Interviewer: The target is a bacterial DNA-binding domain of the excisionase family, with this sequence: MDKEYQREDEIMTISEVAKYLKISEVTTYKFVQEGKIQGFKVGRHWRVKRSDLVEFIEKQRRVEPT
The starting binder is an antibody Fv, each chain numbered sequentially from its first residue: VH: EVQLQQSGAELVRPGALVKLSCKASGFSITDYSMHWVKQRPEQGLEWIGRIFAEDNELIYDPKFQGKASITADTSSNTAYLQLSSLTSEDTAVYYCARLYSPGDEYKFDYWGQGTSVTVSS VL: DIQMTQSPASLSVSVGETVTITCRASENIDNELAWYQQKQGKSPQLLVYAASNLADGVPSRFSGSGSGTQYSLKINSLQSEDFGNYYCQHVSLFEPTTFGGGTKLEIK

In silico complex, binder last:
Amino acid sequence: MDKEYQREDEIMTISEVAKYLKISEVTTYKFVQEGKIQGFKVGRHWRVKRSDLVEFIEKQRRVEPT
Amino acid sequence: EVQLQQSGAELVRPGALVKLSCKASGFSITDYSMHWVKQRPEQGLEWIGRIFAEDNELIYDPKFQGKASITADTSSNTAYLQLSSLTSEDTAVYYCARLYSPGDEYKFDYWGQGTSVTVSS
Amino acid sequence: DIQMTQSPASLSVSVGETVTITCRASENIDNELAWYQQKQGKSPQLLVYAASNLADGVPSRFSGSGSGTQYSLKINSLQSEDFGNYYCQHVSLFEPTTFGGGTKLEIK
Repeated sequence: MDKEYQREDEIMTISEVAKYLKISEVTTYKFVQEGKIQGFKVGRHWRVKRSDLVEFIEKQRRVEPT
Repeated sequence: EVQLQQSGAELVRPGALVKLSCKASGFSITDYSMHWVKQRPEQGLEWIGRIFAEDNELIYDPKFQGKASITADTSSNTAYLQLSSLTSEDTAVYYCARLYSPGDEYKFDYWGQGTSVTVSS
Repeated sequence: DIQMTQSPASLSVSVGETVTITCRASENIDNELAWYQQKQGKSPQLLVYAASNLADGVPSRFSGSGSGTQYSLKINSLQSEDFGNYYCQHVSLFEPTTFGGGTKLEIK
């Protein structure tokens, strides 16, 4: 029950990802199209799983040296 | 308040060059793609091209390759359309527009008032 | 590039009538379609986006429908202020956009 409910990952649009990251839709689209943020297409529209967005964020945190 | 304010009417000779401007207010042009549209007298709308000002990424309709040059100045929040080697075919009203795309719901939600270009000998 | 075929090119109708303007795309566009109204001497104004969503302030007598390659704009109970030109548009985030040829809506 809890694992199945938690596996219902949120599916986000480019606009929603941009809003979440507080960056432009143009930049977000480039990140997804280039594979920097893992995404997939449904028809002609890009989608991003929230878990893949979180993974992108974690990769950015690791690039900040001390 | 979102506005797109375009430059004034142009009356020019064949072979000349003009540069039209589209000043945005109420938003940053680095956050949206800016588009240019041509409309000849009593004709339909023709898309010319667009720019993503953040990285100067451009797309043109093939019919306007070599005729139109789109640029942007992010410090003045202004998009530009330059038309070269003008002929009577270039006599038209030129519009700028902003693409807005919340949730894959793409639209030109704001348009400039249009700039009339008249090419006469 | 995607071609947009709009019909009819013109309509002559009376106030109070219902009209339908159609737009066909050369391939599936997944509802990436907008409709615009343009009055003489004015900029185009957005009516419908995403095939069926009315823009803010657009009267409910306007409606958009369709999917895949075939789309329609319907105007119920036509008013005198509805005469003018109408354009469909395929519009997406990064791809070239294409307008339909337009429909002139005139008073009969």

Designer: Everything here is computed: a structure prediction model's scoring of the interface, not a laboratory assay, decides how each design fares.

Interviewer: Verdict on VH F52W together with VH G103K?

Designer: Detrimental, by prediction, so the reference stays as it is. In the reference, F52 in CDR-H2 rests against the target's V26, while G103 in CDR-H3 only grazes the target's T13 and S15. With both substitutions made, the model can't place W52 or K103 with confidence. Tryptophan's extra bulk may not fit where phenylalanine meets V26, but the lysine could equally be at fault. This design can't separate them.

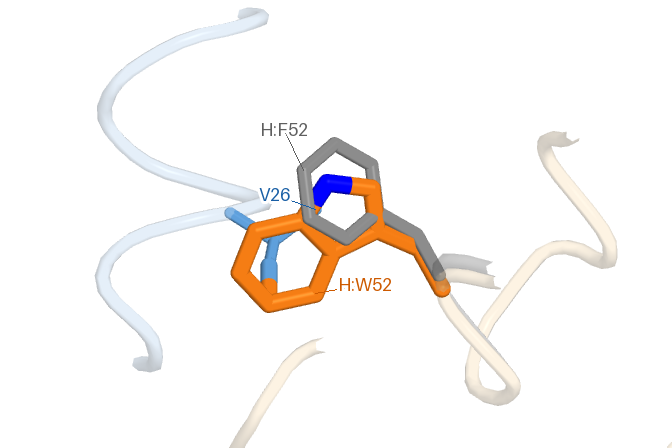
VH F52W, with the old side chain in gray, the new one in orange and the target's V26 in blue. The close-ups each come from a single predicted structure, whose polar contacts are dashed; some don't hold up in repeat predictions, and the text doesn't count them.

Interviewer: I wonder if you could help me understand the effect of VH Y106F plus VL E32Y on how well the binder recognises the target.

Designer: Recognition is predicted to suffer, and the reference is kept. VL E32, in CDR-L1, has a lot to lose: it lies against the target's R44 and H45, forms a salt bridge with R44 and hydrogen-bonds to H45. VH Y106, in CDR-H3, merely brushes H45. Neither new side chain gets a reliable position. Tyrosine has no negative charge to offer R44, which probably hurts, though the two substitutions arrive together.

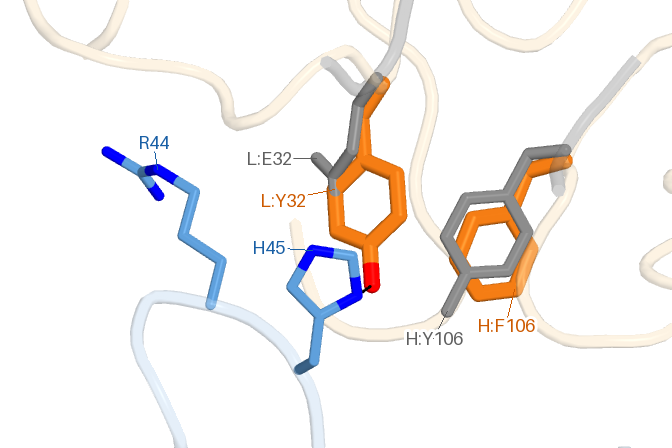
VL E32Y and VH Y106F beside the target's R44 and H45.

Interviewer: Hey, VH Y106N on its own: good idea or bad idea for binding?

Designer: Neither, really. Predicted binding holds steady, and the reference doesn't change. Y106 has only that slight touch on the target's H45, and N106 has no lasting contact at all. Nearby, the backbone of VL D30 gains a hydrogen bond to H45 while VL E32 loses its own. The likely reading is that the tyrosine contributes little here, so little is lost with it.

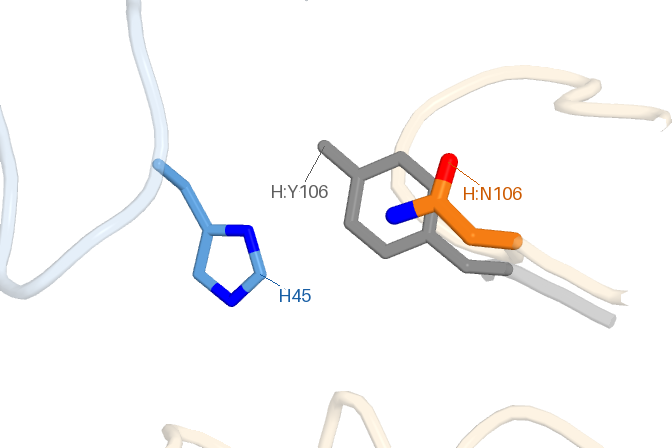
VH Y106N near the target's H45.

Interviewer: Does VL L93D leave binding unchanged?

Designer: No, predicted binding goes down, and the reference stands. L93 sits in CDR-L3 and packs against the target's Y29. Once it becomes aspartate, the model no longer finds a dependable placement for it. A charged side chain is probably a poor substitute for a greasy one against an aromatic ring. This is a single substitution, so the loss belongs to it alone.

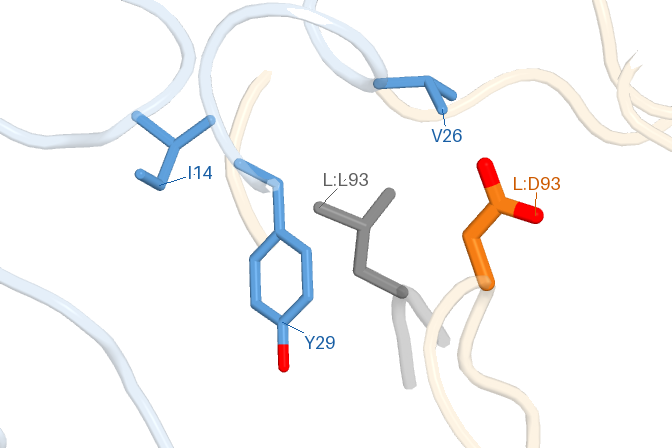
VL L93D, with the target's I14, V26 and Y29 around it.

Interviewer: Verdict on VL I29F with VL H90Q?

Designer: Detrimental, the model predicts, and neither is carried forward. I29 in CDR-L1 and H90 in CDR-L3 each make only glancing contact with the target's R44, and both replacements end up without a trustworthy position. Such thin contacts don't explain the drop, and nothing here shows which substitution causes it.

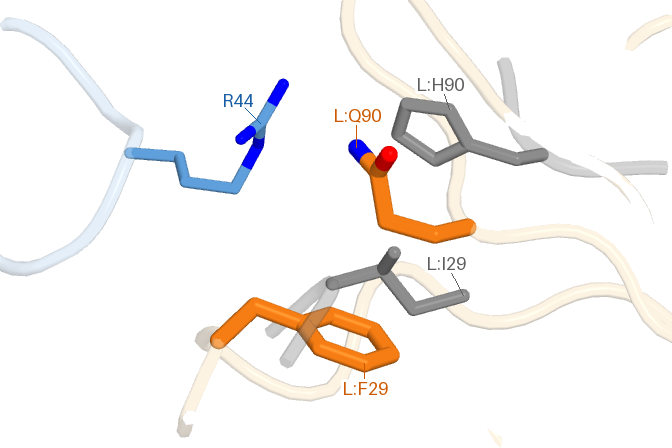
VL I29F and VL H90Q near the target's R44.

Interviewer: I wonder if you could help me understand the effect of VH D104R on how well the binder recognises the target.

Designer: Recognition suffers in the prediction, so the reference keeps its aspartate. D104, in CDR-H3, packs on the target's H45 and forms a salt bridge with its R47. R104 has no confident placement. The simplest inference is charge: the substitution swaps a negative partner for R47 for a positive one, which should repel it.

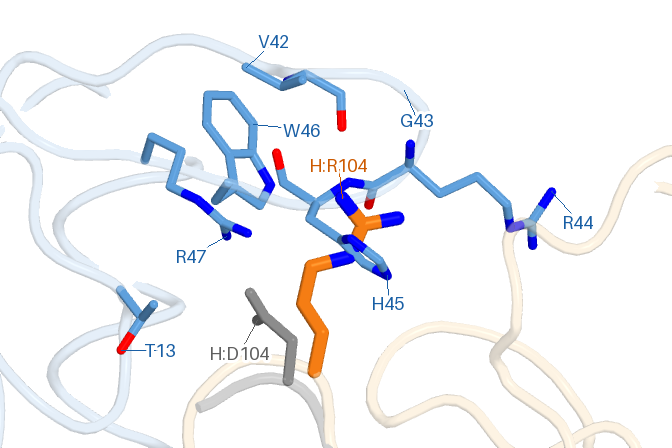
VH D104R laid onto the earlier design's pose, among target residues including H45 and R47.

Interviewer: Hey, VH S33F and VL F94E together: good idea or bad idea for binding?

Designer: Good idea: predicted affinity rises by a large margin, and this design becomes the reference. S33, in CDR-H1, has no steady contact with the target, whereas F33 packs on V26. F94, in CDR-L3, packs on V26 and Y29. E94 still lies against Y29, and adds a salt bridge with the target's K41 and a hydrogen bond to W46. So the pair seems to keep V26 covered while giving K41 an opposite charge. How much each substitution contributes is not resolved.

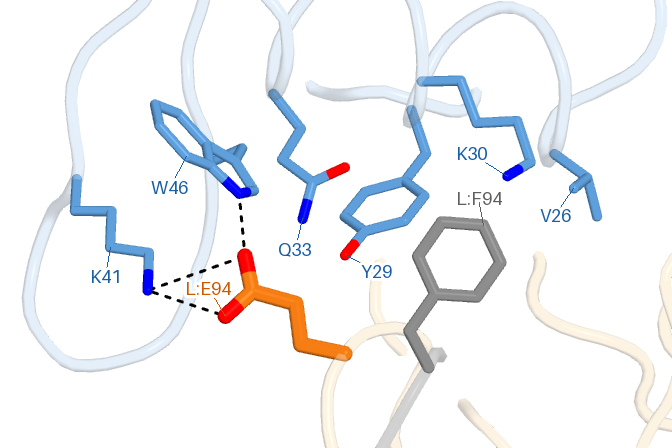
VL F94E, with target residues including Y29, K41 and W46.

Interviewer: Does VL N28L leave binding unchanged?

Designer: Yes, unchanged as far as the model can tell, and the reference remains. N28, in CDR-L1, uses its backbone to hydrogen-bond to the target's R44, and L28 does the same. Because the side chain isn't what makes that bond, exchanging it presumably matters little.

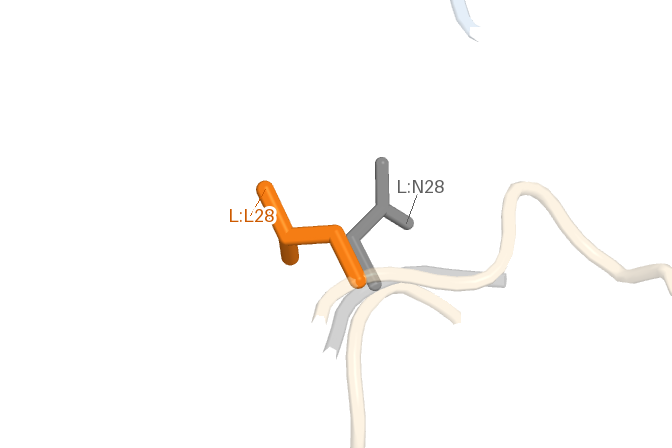
VL N28L, where no target residue lies close enough to be drawn.

Interviewer: Verdict on VH G103F?

Designer: Neutral, by prediction; the reference keeps its glycine. G103 skims the target's T13, S15 and E25, and F103 skims only S15. The added aromatic ring finds no firm packing partner, which may be why its size brings no gain.

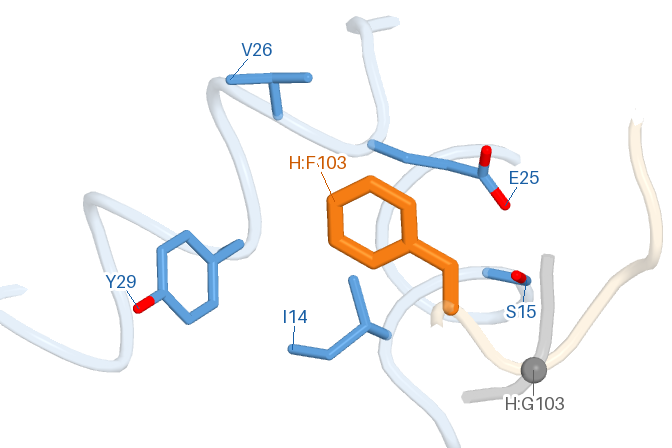
VH G103F, with the old binder laid onto the new pose, near target residues including S15 and E25.

Interviewer: I wonder if you could help me understand the effect of VL L93I on how well the binder recognises the target.

Designer: Recognition looks essentially the same in the prediction, so the leucine stays. Both side chains pack on the target's Y29. They are similar in size and equally greasy, which is probably why the model barely distinguishes them.

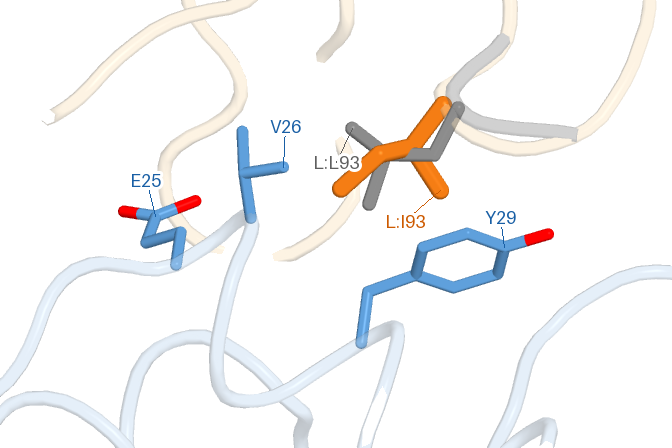
VL L93I beside the target's E25, V26 and Y29.

Interviewer: Hey, VH S101E with VL E94Y: good idea or bad idea for binding?

Designer: Bad idea; predicted binding drops sharply, and the reference is retained. S101, in CDR-H3, hydrogen-bonds to the target's E25. E94 packs on Y29, pairs with K41 and hydrogen-bonds to W46. Neither E101 nor Y94 has a confident position. Charge may count against both: E101 brings a negative group towards E25, and Y94 gives up the one that faces K41. Their shares can't be told apart.

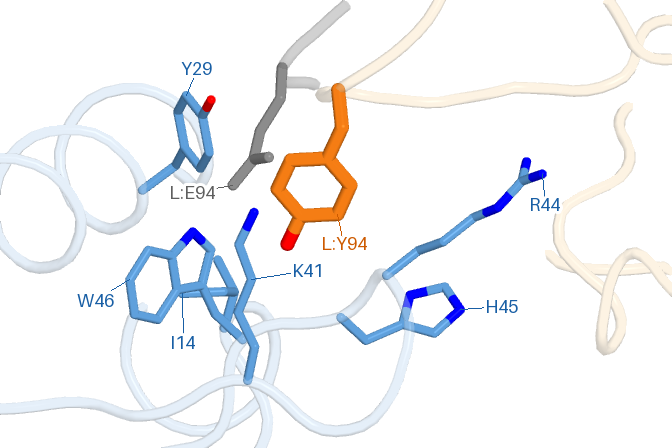
VL E94Y, with target residues including Y29, K41 and W46.

Interviewer: Does VH P102S leave binding unchanged?

Designer: No, predicted binding goes up, and S102 joins the reference. The contacts don't say why. In CDR-H3, proline and serine alike just graze the target's S15 and E25. The substitution is made alone, so the gain is its own, but its cause stays open.

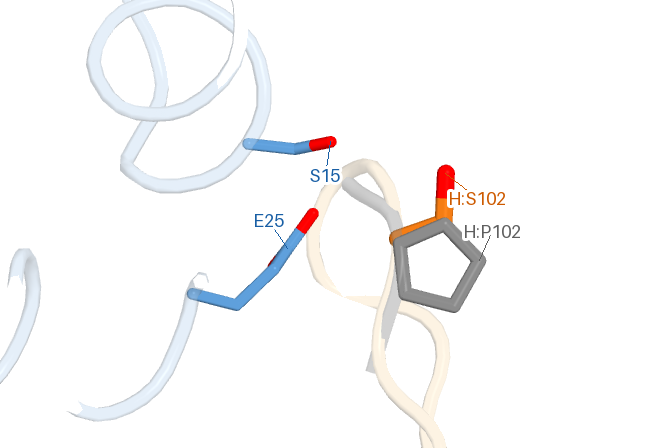
VH P102S near the target's S15 and E25.

Interviewer: Verdict on VH G103S alongside VL E94F?

Designer: Detrimental, and heavily so in the prediction; the reference holds. S103 still makes only light contact, with the target's T13, S15 and E25. F94 is placed this time, and packs on Y29, K30 and Q33. What disappears is E94's salt bridge with K41 and its hydrogen bond to W46. Greasy packing apparently doesn't make up for those polar contacts, although G103S is also present and can't be cleared.

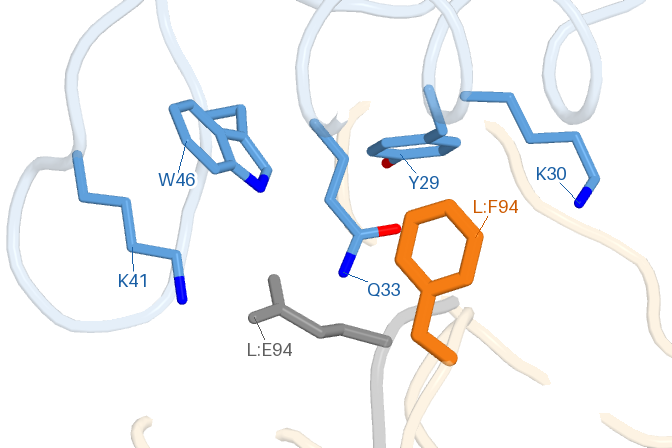
VL E94F, with target residues including Y29, K30, Q33, K41 and W46.

Interviewer: I wonder if you could help me understand the effect of VL L93F and VL E95D on how well the binder recognises the target.

Designer: Recognition improves, the model predicts, and both substitutions enter the reference. L93 packs on the target's Y29 alone, while F93 reaches E25, V26 and Y29. D95, also in CDR-L3, keeps the salt bridge that E95 makes with R44. Elsewhere, the backbone of VH G103 gains a hydrogen bond to S15. The larger aromatic surface at 93 is a plausible source of the gain, but E95D isn't tested separately.

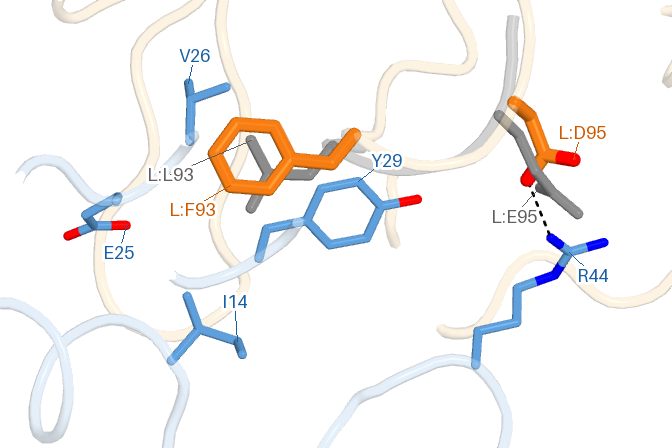
VL L93F and VL E95D, with target residues including V26, Y29 and R44.

Interviewer: Hey, VH S102T plus VL D30N: good idea or bad idea for binding?

Designer: Bad idea; binding is predicted to drop, and the reference is unchanged. T102 actually gains a hydrogen bond to the target's S15, where S102 only grazes S15 and E25. In CDR-L1, D30 packs on R44 and its side chain hydrogen-bonds to R44's backbone. N30 keeps the packing but loses that bond, and the backbone bond from VL N28 to R44 goes too. Losing a negative charge beside R44 may be the cost, though the pairing leaves room for doubt.

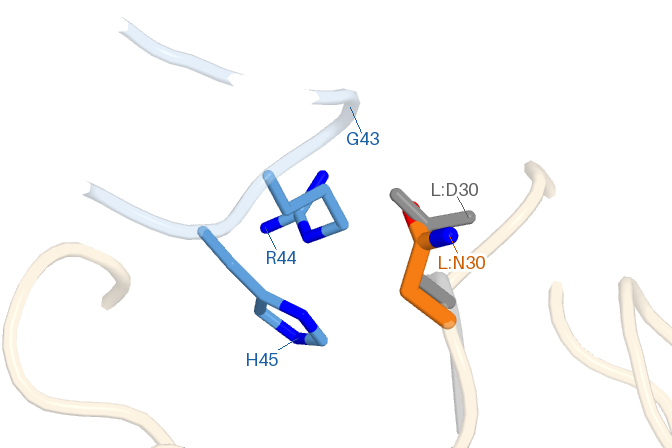
VL D30N beside the target's G43, R44 and H45.

Interviewer: Which design stands as the best overall, then?

Designer: The one carrying VH S33F and P102S with VL L93F, F94E and E95D. It is predicted to bind far better than the starting design, and its modelled interface is confident: VH: EVQLQQSGAELVRPGALVKLSCKASGFSITDYFMHWVKQRPEQGLEWIGRIFAEDNELIYDPKFQGKASITADTSSNTAYLQLSSLTSEDTAVYYCARLYSSGDEYKFDYWGQGTSVTVSS VL: DIQMTQSPASLSVSVGETVTITCRASENIDNELAWYQQKQGKSPQLLVYAASNLADGVPSRFSGSGSGTQYSLKINSLQSEDFGNYYCQHVSFEDPTTFGGGTKLEIK

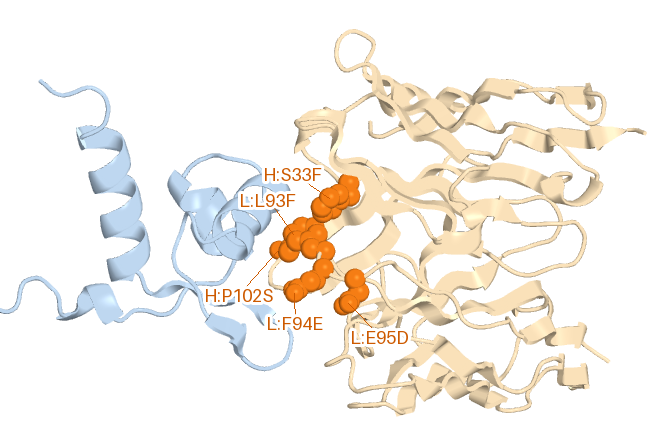
The whole complex, target in pale blue and binder in pale orange, with the side chains that differ from the start as orange spheres.

Interviewer: So what does this target want from a binder?

Designer: The predictions favor greasy aromatics over the target's V26 and Y29, ringed by acids that meet its basic residues.

For the greasy part, VH F33 and F52 cover V26, and VL F93 spans V26 and Y29. At VL 93, leucine and isoleucine are interchangeable, aspartate is harmful, and phenylalanine looks best, though it arrives with E95D. Tryptophan at VH 52 looks risky, but is tried only alongside G103K.

For the charged part, VH D104 faces R47, and reversing its charge is clearly disfavored. VL E94 serves K41 and W46; both designs that replace it with an aromatic fall sharply, each with a second substitution present. Around R44, keep the acids at VL 27, 30, 32 and 95. Aspartate serves at 95, while losing the charge at 30 or 32 coincides with weaker predictions. VH D55 and E57 pair with K30 in the final model, but neither is ever varied.

Avoid adding an acid at VH 101, near the target's E25, with the caveat that it is tested only in company. Serine beats proline at VH 102 for reasons the contacts don't show. Some places are forgiving: VH 106 accepts asparagine, VH 103 accepts phenylalanine, and VL 28 accepts leucine, all with little predicted effect. Effort is better spent on the acids and the aromatic core.